# Shaping a nanobody interface with a DUF2141 protein

The target was a DUF2141 domain-containing protein from Flavobacteriales.

Target sequence: MLLIAPLFGSAQQTTFKLIGVQDYDGVIRVAVYSDEEGYKKEKTNMLYTFEKKELVFGFMKITLNLKPGKYAIAFLDDTNQDARMNYNLFGVPQEGYGFSRIVDYGFSKPDFKETLIEVKEGSNTFDIHFNYF

Starting nanobody, numbered sequentially along the chain: QVQLQESGGGLVQAGDSLRLSCTTSGSISIIKLTGWFRQAPGEEREFGASINRRGGTKYADSVKGRFTISRDNAKNTVYLQMNSLKAEDTAVYYCAALTQRRGRLITVSIYWGQGTQVTVSS

A model of the two together, with the target as the first chain:
């Protein structure tokens, strides 16, 4: 019996290096989107929460197991643990956030296609740059 | 560029207190975190304490309850108050600043001071 065929399409260890996380309180929330409709509606079954005990001076790693494929991934530094982005009276986000592939944030949420990363068979590692206003 | 200048190190007895200072200059508006690391002989540099722009603090377990980090924004200075010092606190203490510059690309860098020696005799 050949047992190596299930490795194709199996979940792969995927490491995210979070850079510039500035708040030590609360948690990191991660939403993984496999299609544009879910991304636009902010609806996904792939929701994860990570404690910040591994956070050292703005840096931490998290690991997910994801099947090979393309994903848009959003990260929230949820300092008050309300599971949503908070805004001030001028529409400016009050919490840190990050998106896969984005290193230059504008004033609006990045387009789905701009965020897409590809999880491949084997080891996957991605840098995630957090932004705070 | 960000420059950091430490002061306040020295030789003290176990149980004593000591306050370190770290004055920052240059492009200080891009500093997001300021903190203290320490390195004992033959060991890796280890995190001690940090303070963010909103005043939130974090401490390594080994110093929590004994060390206090604080900031005076008017002087661009971050302090480390070290109480109940122990021989194992002997190390070179380094100030560090995590910076984030927004531009065409986000750039994150860490700037280090030259270090100040703290020696705790028993």
């Amino acid at each position: 019996m050949l047992l190596i065929a299930p490795l194709f399409g199996s979940a792969q260890q995927t490491t995210f290096k979070l850079i510039g996380v500035q708040d030590y309180d609360g948690v990191i929330r991660v939403a993984v989107y496999s299609d544009e409709e879910g991304y636009k509606k902010e609806k996904t079954n792939m929701l994860y929460t990570f404690e910040k005990k591994e956070l050292v001076f703005g840096f931490m790693k998290i690991t997910l197991n994801l099947k090979p494929g393309k994903y848009a991934i959003a990260f929230l530094d949820d300092t008050n643990q309300d599971a949503r982005m908070n805004y001030n009276l001028f529409g400016v986000p009050q919490e840190g956030y990050g998106f896969s592939r984005i290193v230059d944030y504008g004033f609006s949420k990045p387009d789905f296609k701009e965020t897409l990363i590809e999880v491949k068979e084997g080891s996957n590692t991605f840098d995630i740059h957090f932004n705070y206003f | 560029q960000v420059q950091l200048q430490e002061s306040g190190g020295g030789l003290v007895q176990a149980g004593d207190s000591l306050r370190l200072s770290c004055t920052t200059s240059g492009s200080i508006s891009i500093i997001k975190l300021t903190g203290w690391f320490r390195q004992a002989p033959g060991e890796e540099r280890e995190f001690g304490a940090s303070i963010n722009r909103r005043g939130g603090t974090k401490y390594a377990d080994s110093v929590k309850g004994r060390f206090t980090i604080s900031r005076d924004n008017a002087k661009n200075t971050v302090y480390l108050q070290m109480n109940s010092l122990k021989a194992e606190d002997t190390a070179v203490y380094y100030c560090a600043a995590l910076t984030q510059r927004r531009g065409r690309l986000i750039t994150v860098s860490i700037y280090w001071g030259q270090g100040t020696q703290v020696t705790v005799s028993s």

Nobody measured binding here; every structure and outcome came from computational prediction.

## CDR1 and CDR3 at the target's Phe57 and Ile19

The first trial, Leu33Ser in CDR1, probably left the binder holding the target less tightly, according to the prediction. Leu33 had rested against the target's Phe57, and with serine no reliable complex emerged. A small hydroxyl presumably could not replace that hydrophobic contact.

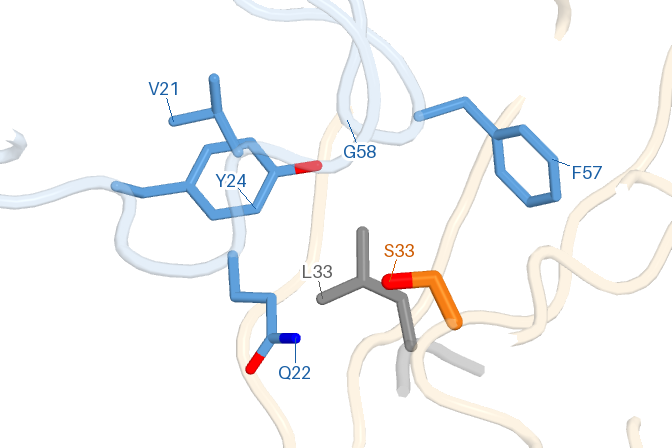
Leu33Ser near the target's Phe57 and Tyr24, with the old side chain gray, the new one orange and target residues blue. Here and below, any dashes link polar atoms that lie close in one sampled model; the text counts only contacts that most of the models share.

With Val108Ala in CDR3, the prediction was looser binding. Valine had leaned on the target's Ile19, and alanine, perhaps too short to reach it, left the binder's placement uncertain.

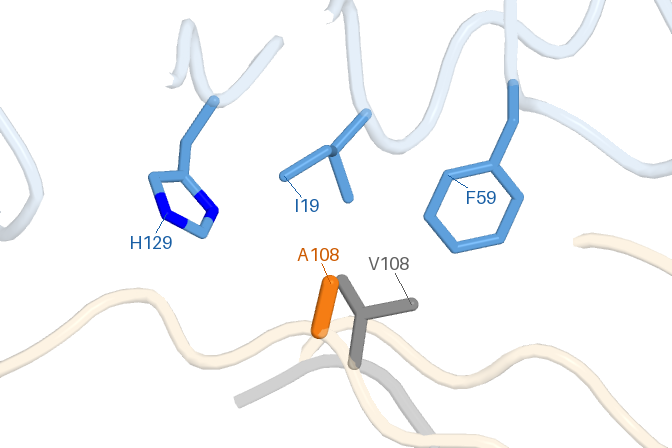
Val108Ala beside the target's Ile19, Phe59 and His129.

Val108Glu was a predicted improvement and became the running best. Glutamate kept the Ile19 contact and also packed against the target's His129, forming a hydrogen bond with it. Its length apparently let it offer both a carbon stem and a polar tip.

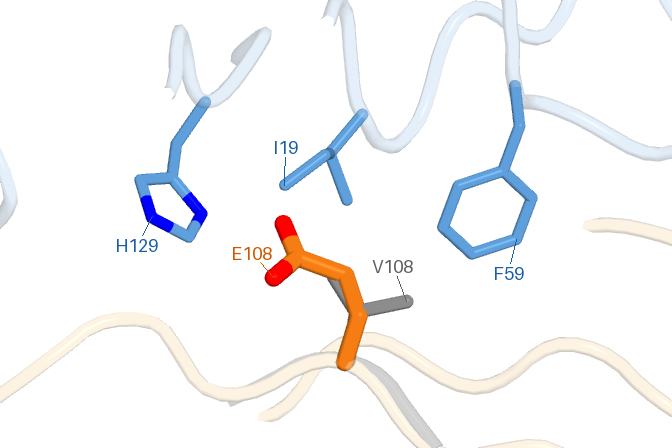
Val108Glu beside the target's Ile19, Phe59 and His129.

## The patch around the target's Tyr24

Ile30Gly and Leu33Asp in CDR1, with Lys58Arg in CDR2, left the binder holding far less tightly in the model. Ile30 had made no lasting contact, while Leu33 had touched the target's Phe57 and Lys58 its Tyr24. The variant had no dependable pose, and this trial could not apportion blame.

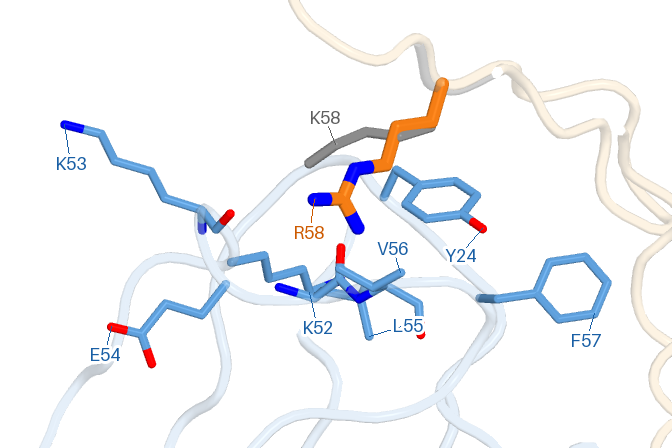
Lys58Arg near the target's Tyr24 and Leu55, with the variant overlaid on the earlier pose.

When Leu33Asp went in alone, predicted binding was again much looser, with no convincing complex. That edit therefore sufficed for a loss like the previous one. In these surroundings, a charge beside the target's Phe57 may have cost more to bury than it repaid.

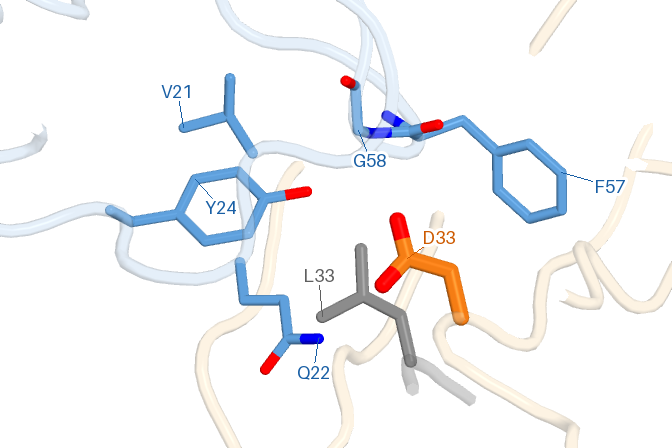
Leu33Asp near the target's Tyr24 and Phe57.

Leu98Trp in CDR3 was a large predicted setback. Leucine had fitted against the target's Phe57 and Phe59, whereas tryptophan gave no settled arrangement. The indole may have been too bulky among the neighbors it had here.

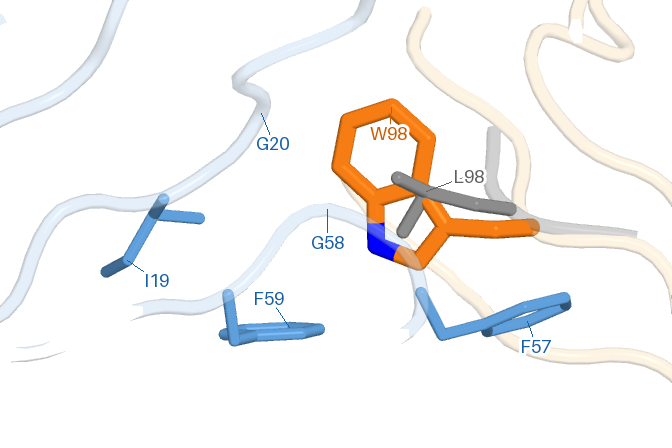
Leu98Trp near the target's Gly20, Phe57 and Phe59.

Asn52Leu in CDR2 left the binder with a far weaker predicted grip and no clear placement. Asn52 had hydrogen-bonded to the backbone of the target's Gln22. A leucine side chain cannot do that, which plausibly contributed.

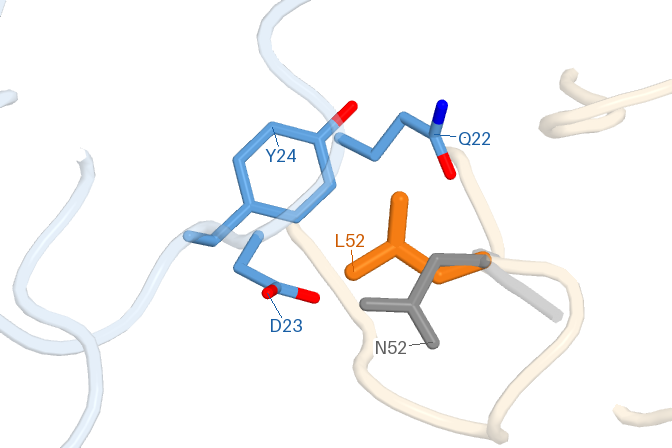
Asn52Leu near the target's Gln22, Asp23 and Tyr24, with the variant overlaid on the earlier pose.

## CDR2 and the CDR3 tip

With Ser50Asn in CDR2 and Arg104Lys and Ile106Met in CDR3, predicted binding held about steady, so the running best stayed. Asn50 preserved serine's hydrogen bond to the target's Tyr24 and its contact with Phe57, adding packing on Tyr24. Lys104, like arginine, only grazed the target. Met106 kept the main-chain hydrogen bond to the target's Val103 and traded His129 for Asn131. Similar chemistry seemed to yield a similar interface.

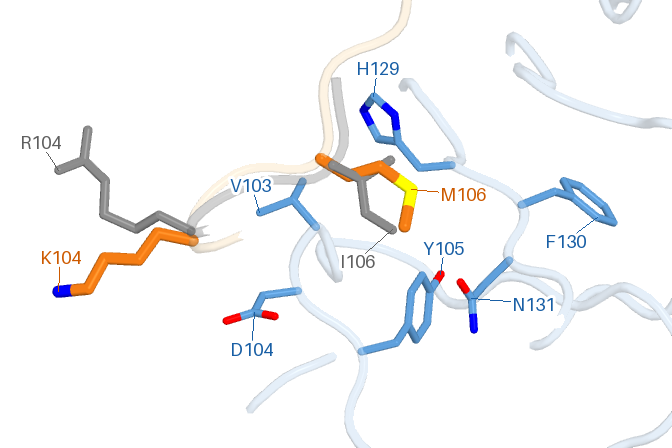
Ile106Met and Arg104Lys near the target's Val103, Asp104, His129 and Asn131.

Asn52Thr and Arg54His in CDR2, with Ala96Met in CDR3, were a large setback in the prediction, leaving the pose unresolved. Asn52 had bonded to the target's Gln22 backbone, Arg54 to its Asp23 and the Gln94 backbone, and Ala96 had sat against its Phe57. Shortened polar side chains or crowding by methionine could each have been responsible.

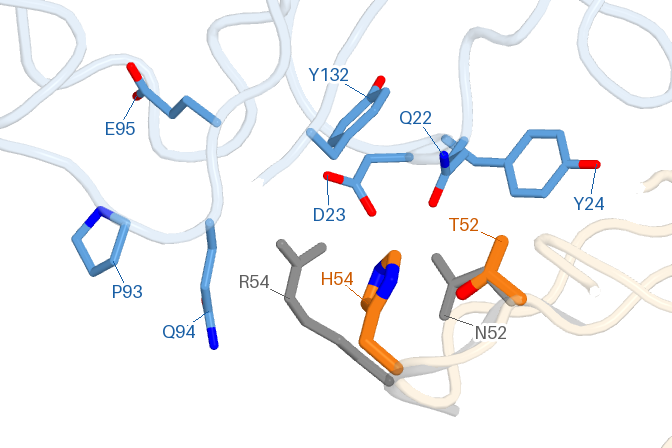
Arg54His and Asn52Thr near the target's Gln22, Asp23 and Gln94, with the variant overlaid on the earlier pose.

Lys32Phe in CDR1, Lys58Arg in CDR2 and Leu105Trp in CDR3 left the binder holding more tightly in the model, and all were carried forward. Phe32 kept lysine's contact with the target's Gln22 and added Gly20. Arg58 still lay on the target's Tyr24 but now hydrogen-bonded to the backbone of Tyr24, Lys52 and Lys53's neighbor along the loop, Leu55, as suits a guanidinium group. Trp105 stayed on the target's Val103, while the binder's Ile106 shifted its packing from Val103 to Asn131. Arginine's bonds offered an attractive explanation, but no edit was isolated.

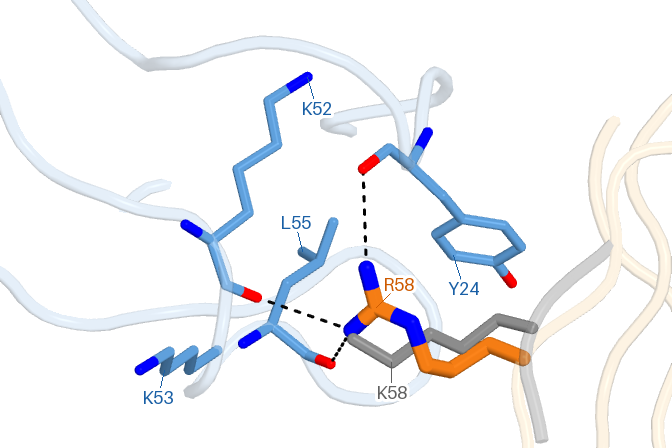
Lys58Arg among the target's Tyr24, Lys52, Lys53 and Leu55.

With Arg54Asn in CDR2 and Arg104Tyr and Ser109Val in CDR3, the forecast was much looser binding. Before and after, binder positions 54 and 104 merely brushed the target's Asp23 and Asp104, respectively, and position 109 made no steady contact. The binder's Leu98 and Ile110 lost the target's Phe59. Removing positive charges near aspartates may have hurt, but the contacts hardly explained so large a drop.

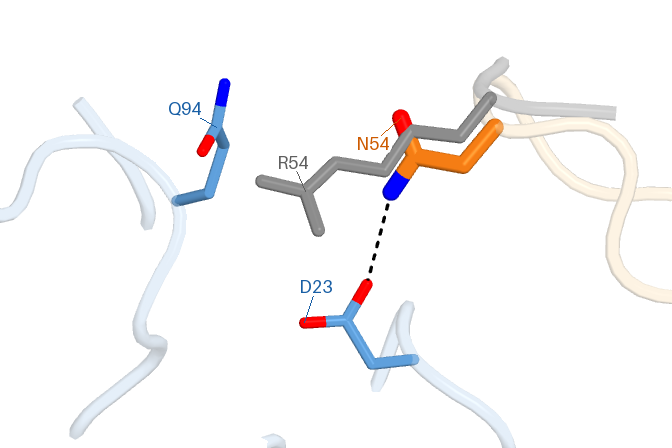
Arg54Asn near the target's Asp23 and Gln94.

## The loops around the target's Gly20 and Gln22

Arg54Asn in CDR2, with Leu98Trp and Gln100Arg in CDR3, was a severe predicted setback that produced no trustworthy complex. Arg54 had skimmed the target's Asp23, Leu98 had packed on its Phe57 and Phe59, and Gln100 had bonded to its Phe130 backbone. Tryptophan was a suspect, given its earlier result alone, but so was asparagine.

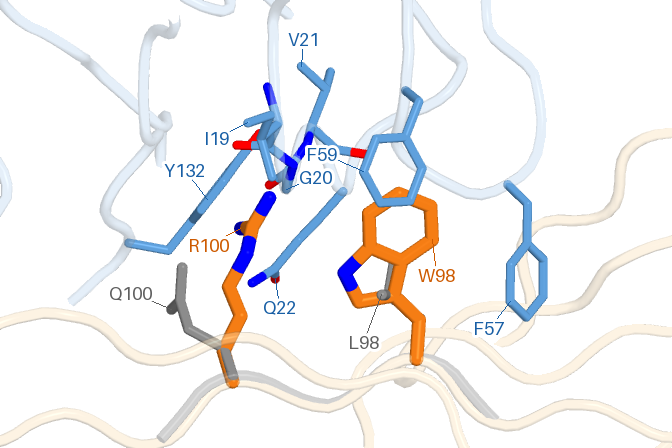
Leu98Trp and Gln100Arg near the target's Gly20, Gln22 and Phe57, with the variant overlaid on the earlier pose.

Phe32Glu, Ser50Gly and Trp105Tyr, one in each CDR, left the binder far less tightly held in the prediction, its position in doubt. Phe32 had covered the target's Gly20 and Gln22, Ser50 had met its Tyr24 and Phe57, and Trp105 its Val103. Each edit removed packing surface, and glutamate added a charge, so the losses may have accumulated.

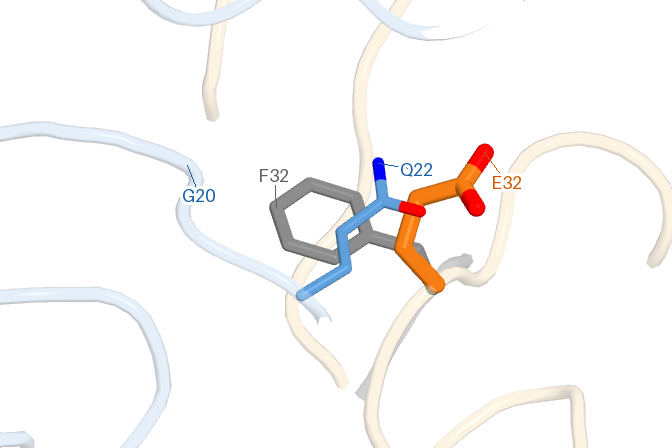
Phe32Glu beside the target's Gly20 and Gln22.

With Leu33Phe, Asn52Gly and Glu108Asp, again spanning the CDRs, computed binding was much looser. Phe33 spread from the target's Phe57 onto Gln22, Tyr24 and Gly58, and the binder's Gln100 and Arg102 picked up the target's Gln22 and Phe133, respectively. But Gly52 lost the Gln22 backbone bond, and the shorter Asp108 lost the target's His129 and scarcely reached Ile19. The added contacts evidently did not compensate.

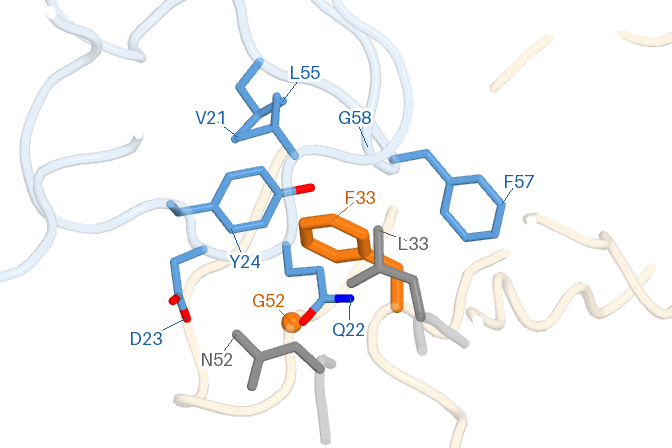
Leu33Phe and Asn52Gly near the target's Gln22, Tyr24 and Phe57.

Leu33Asp, Ser50Ala and Leu98Trp, in CDR1, CDR2 and CDR3 respectively, were a predicted improvement and became the running best. Asp33 packed on the target's Tyr24 and Phe57, hydrogen-bonding to Tyr24 and the Phe57 backbone. Ala50 kept the Phe57 contact but gave up serine's bond to Tyr24. Trp98 left the target's Phe59 and lay across its Gly20, Val21, Gln22, Phe57 and Gly58. The binder's Arg58 gained the target's Val56 and Lys53 backbone, while Asn52 and Gln100 lost their backbone bonds and Phe32 lost Gly20.

Asp33 and Trp98 had each been very costly alone, in an earlier background. Perhaps alanine freed Tyr24 to partner the aspartate, and the smaller residue 33 made room for the indole, though the edits retained in between could also have mattered.

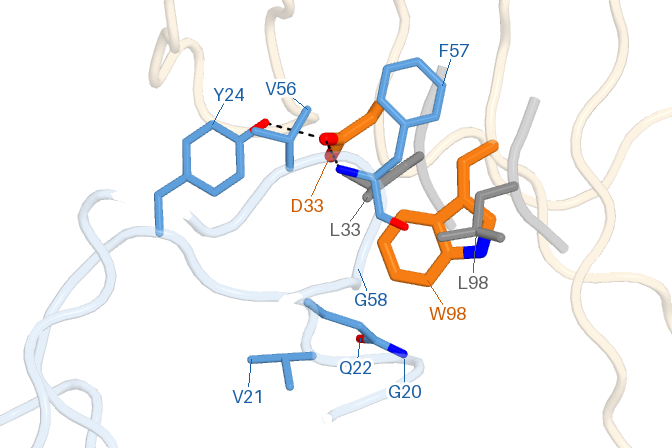
Leu98Trp and Leu33Asp near the target's Gly20, Gln22, Tyr24 and Phe57.

Gln100Arg, Ile106Tyr and Ser109Val, all in CDR3, left the binder holding more tightly in the model and were kept. Gln100 had lost steady contact, but arginine reached the backbone of the target's Gly20 and Phe130 and packed on Gly20 and Gln22. Where Ile106 had only grazed the target's Tyr132, tyrosine hydrogen-bonded to that residue's backbone and packed on Asn131. Val109 remained uninvolved. The binder's Arg104 formed a salt bridge with the target's Asp104, and Trp105 and Glu108 regained the target's Val103 and Ile19. Longer side chains seemingly anchored the loop, though their shares could not be separated.

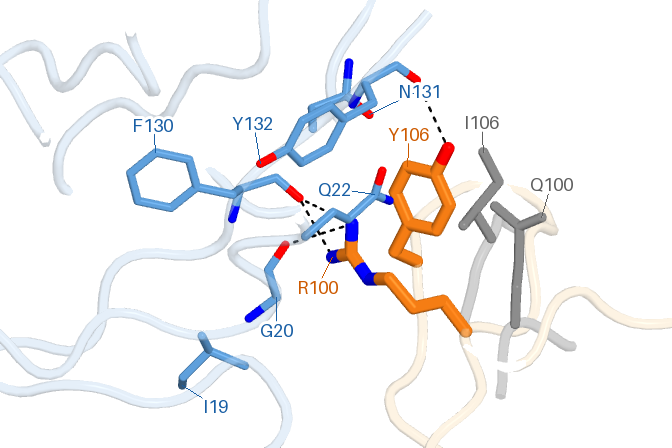
Gln100Arg and Ile106Tyr near the target's Gly20, Gln22, Phe130, Asn131 and Tyr132.

## The whole interface

That last variant was the best overall, with a confidently modelled interface and far better predicted binding than the start. It carried Lys32Phe, Leu33Asp, Ser50Ala, Lys58Arg, Leu98Trp, Gln100Arg, Leu105Trp, Ile106Tyr, Val108Glu and Ser109Val.

Final sequence: QVQLQESGGGLVQAGDSLRLSCTTSGSISIIFDTGWFRQAPGEEREFGAAINRRGGTRYADSVKGRFTISRDNAKNTVYLQMNSLKAEDTAVYYCAAWTRRRGRWYTEVIYWGQGTQVTVSS

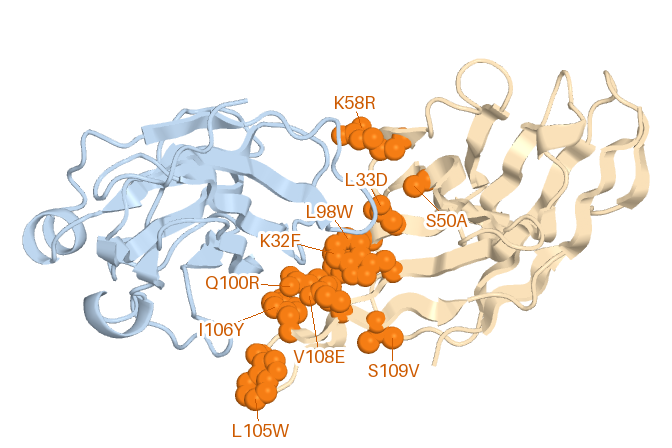
The final complex, with the target pale blue, the binder pale orange and side chains changed from the start as orange spheres.

The predictions favored enclosing the target's Phe57 with the binder's Phe37, Ala50, Ala96, Trp98 and Ile110, with Asp33 supplying hydrogen bonds and Phe47 covering the target's Val56. They favored arginines at binder positions 58 and 100 against exposed target backbone, and at 54 and 104 opposite the target's Asp23 and Asp104. Aromatics at binder positions 32, 105 and 106 suited the target's Gln22, Val103 and Asn131, respectively. Position 108 did best with glutamate, long enough to reach the target's Ile19, although its His129 bond did not persist.

The predictions argued against shortening the binder's residue 108, and every variant replacing its Asn52 or Arg54 fared badly, mostly alongside other edits. Above all, they discouraged introducing Asp33 or Trp98 alone: these were favored only together, with Ala50 beside them.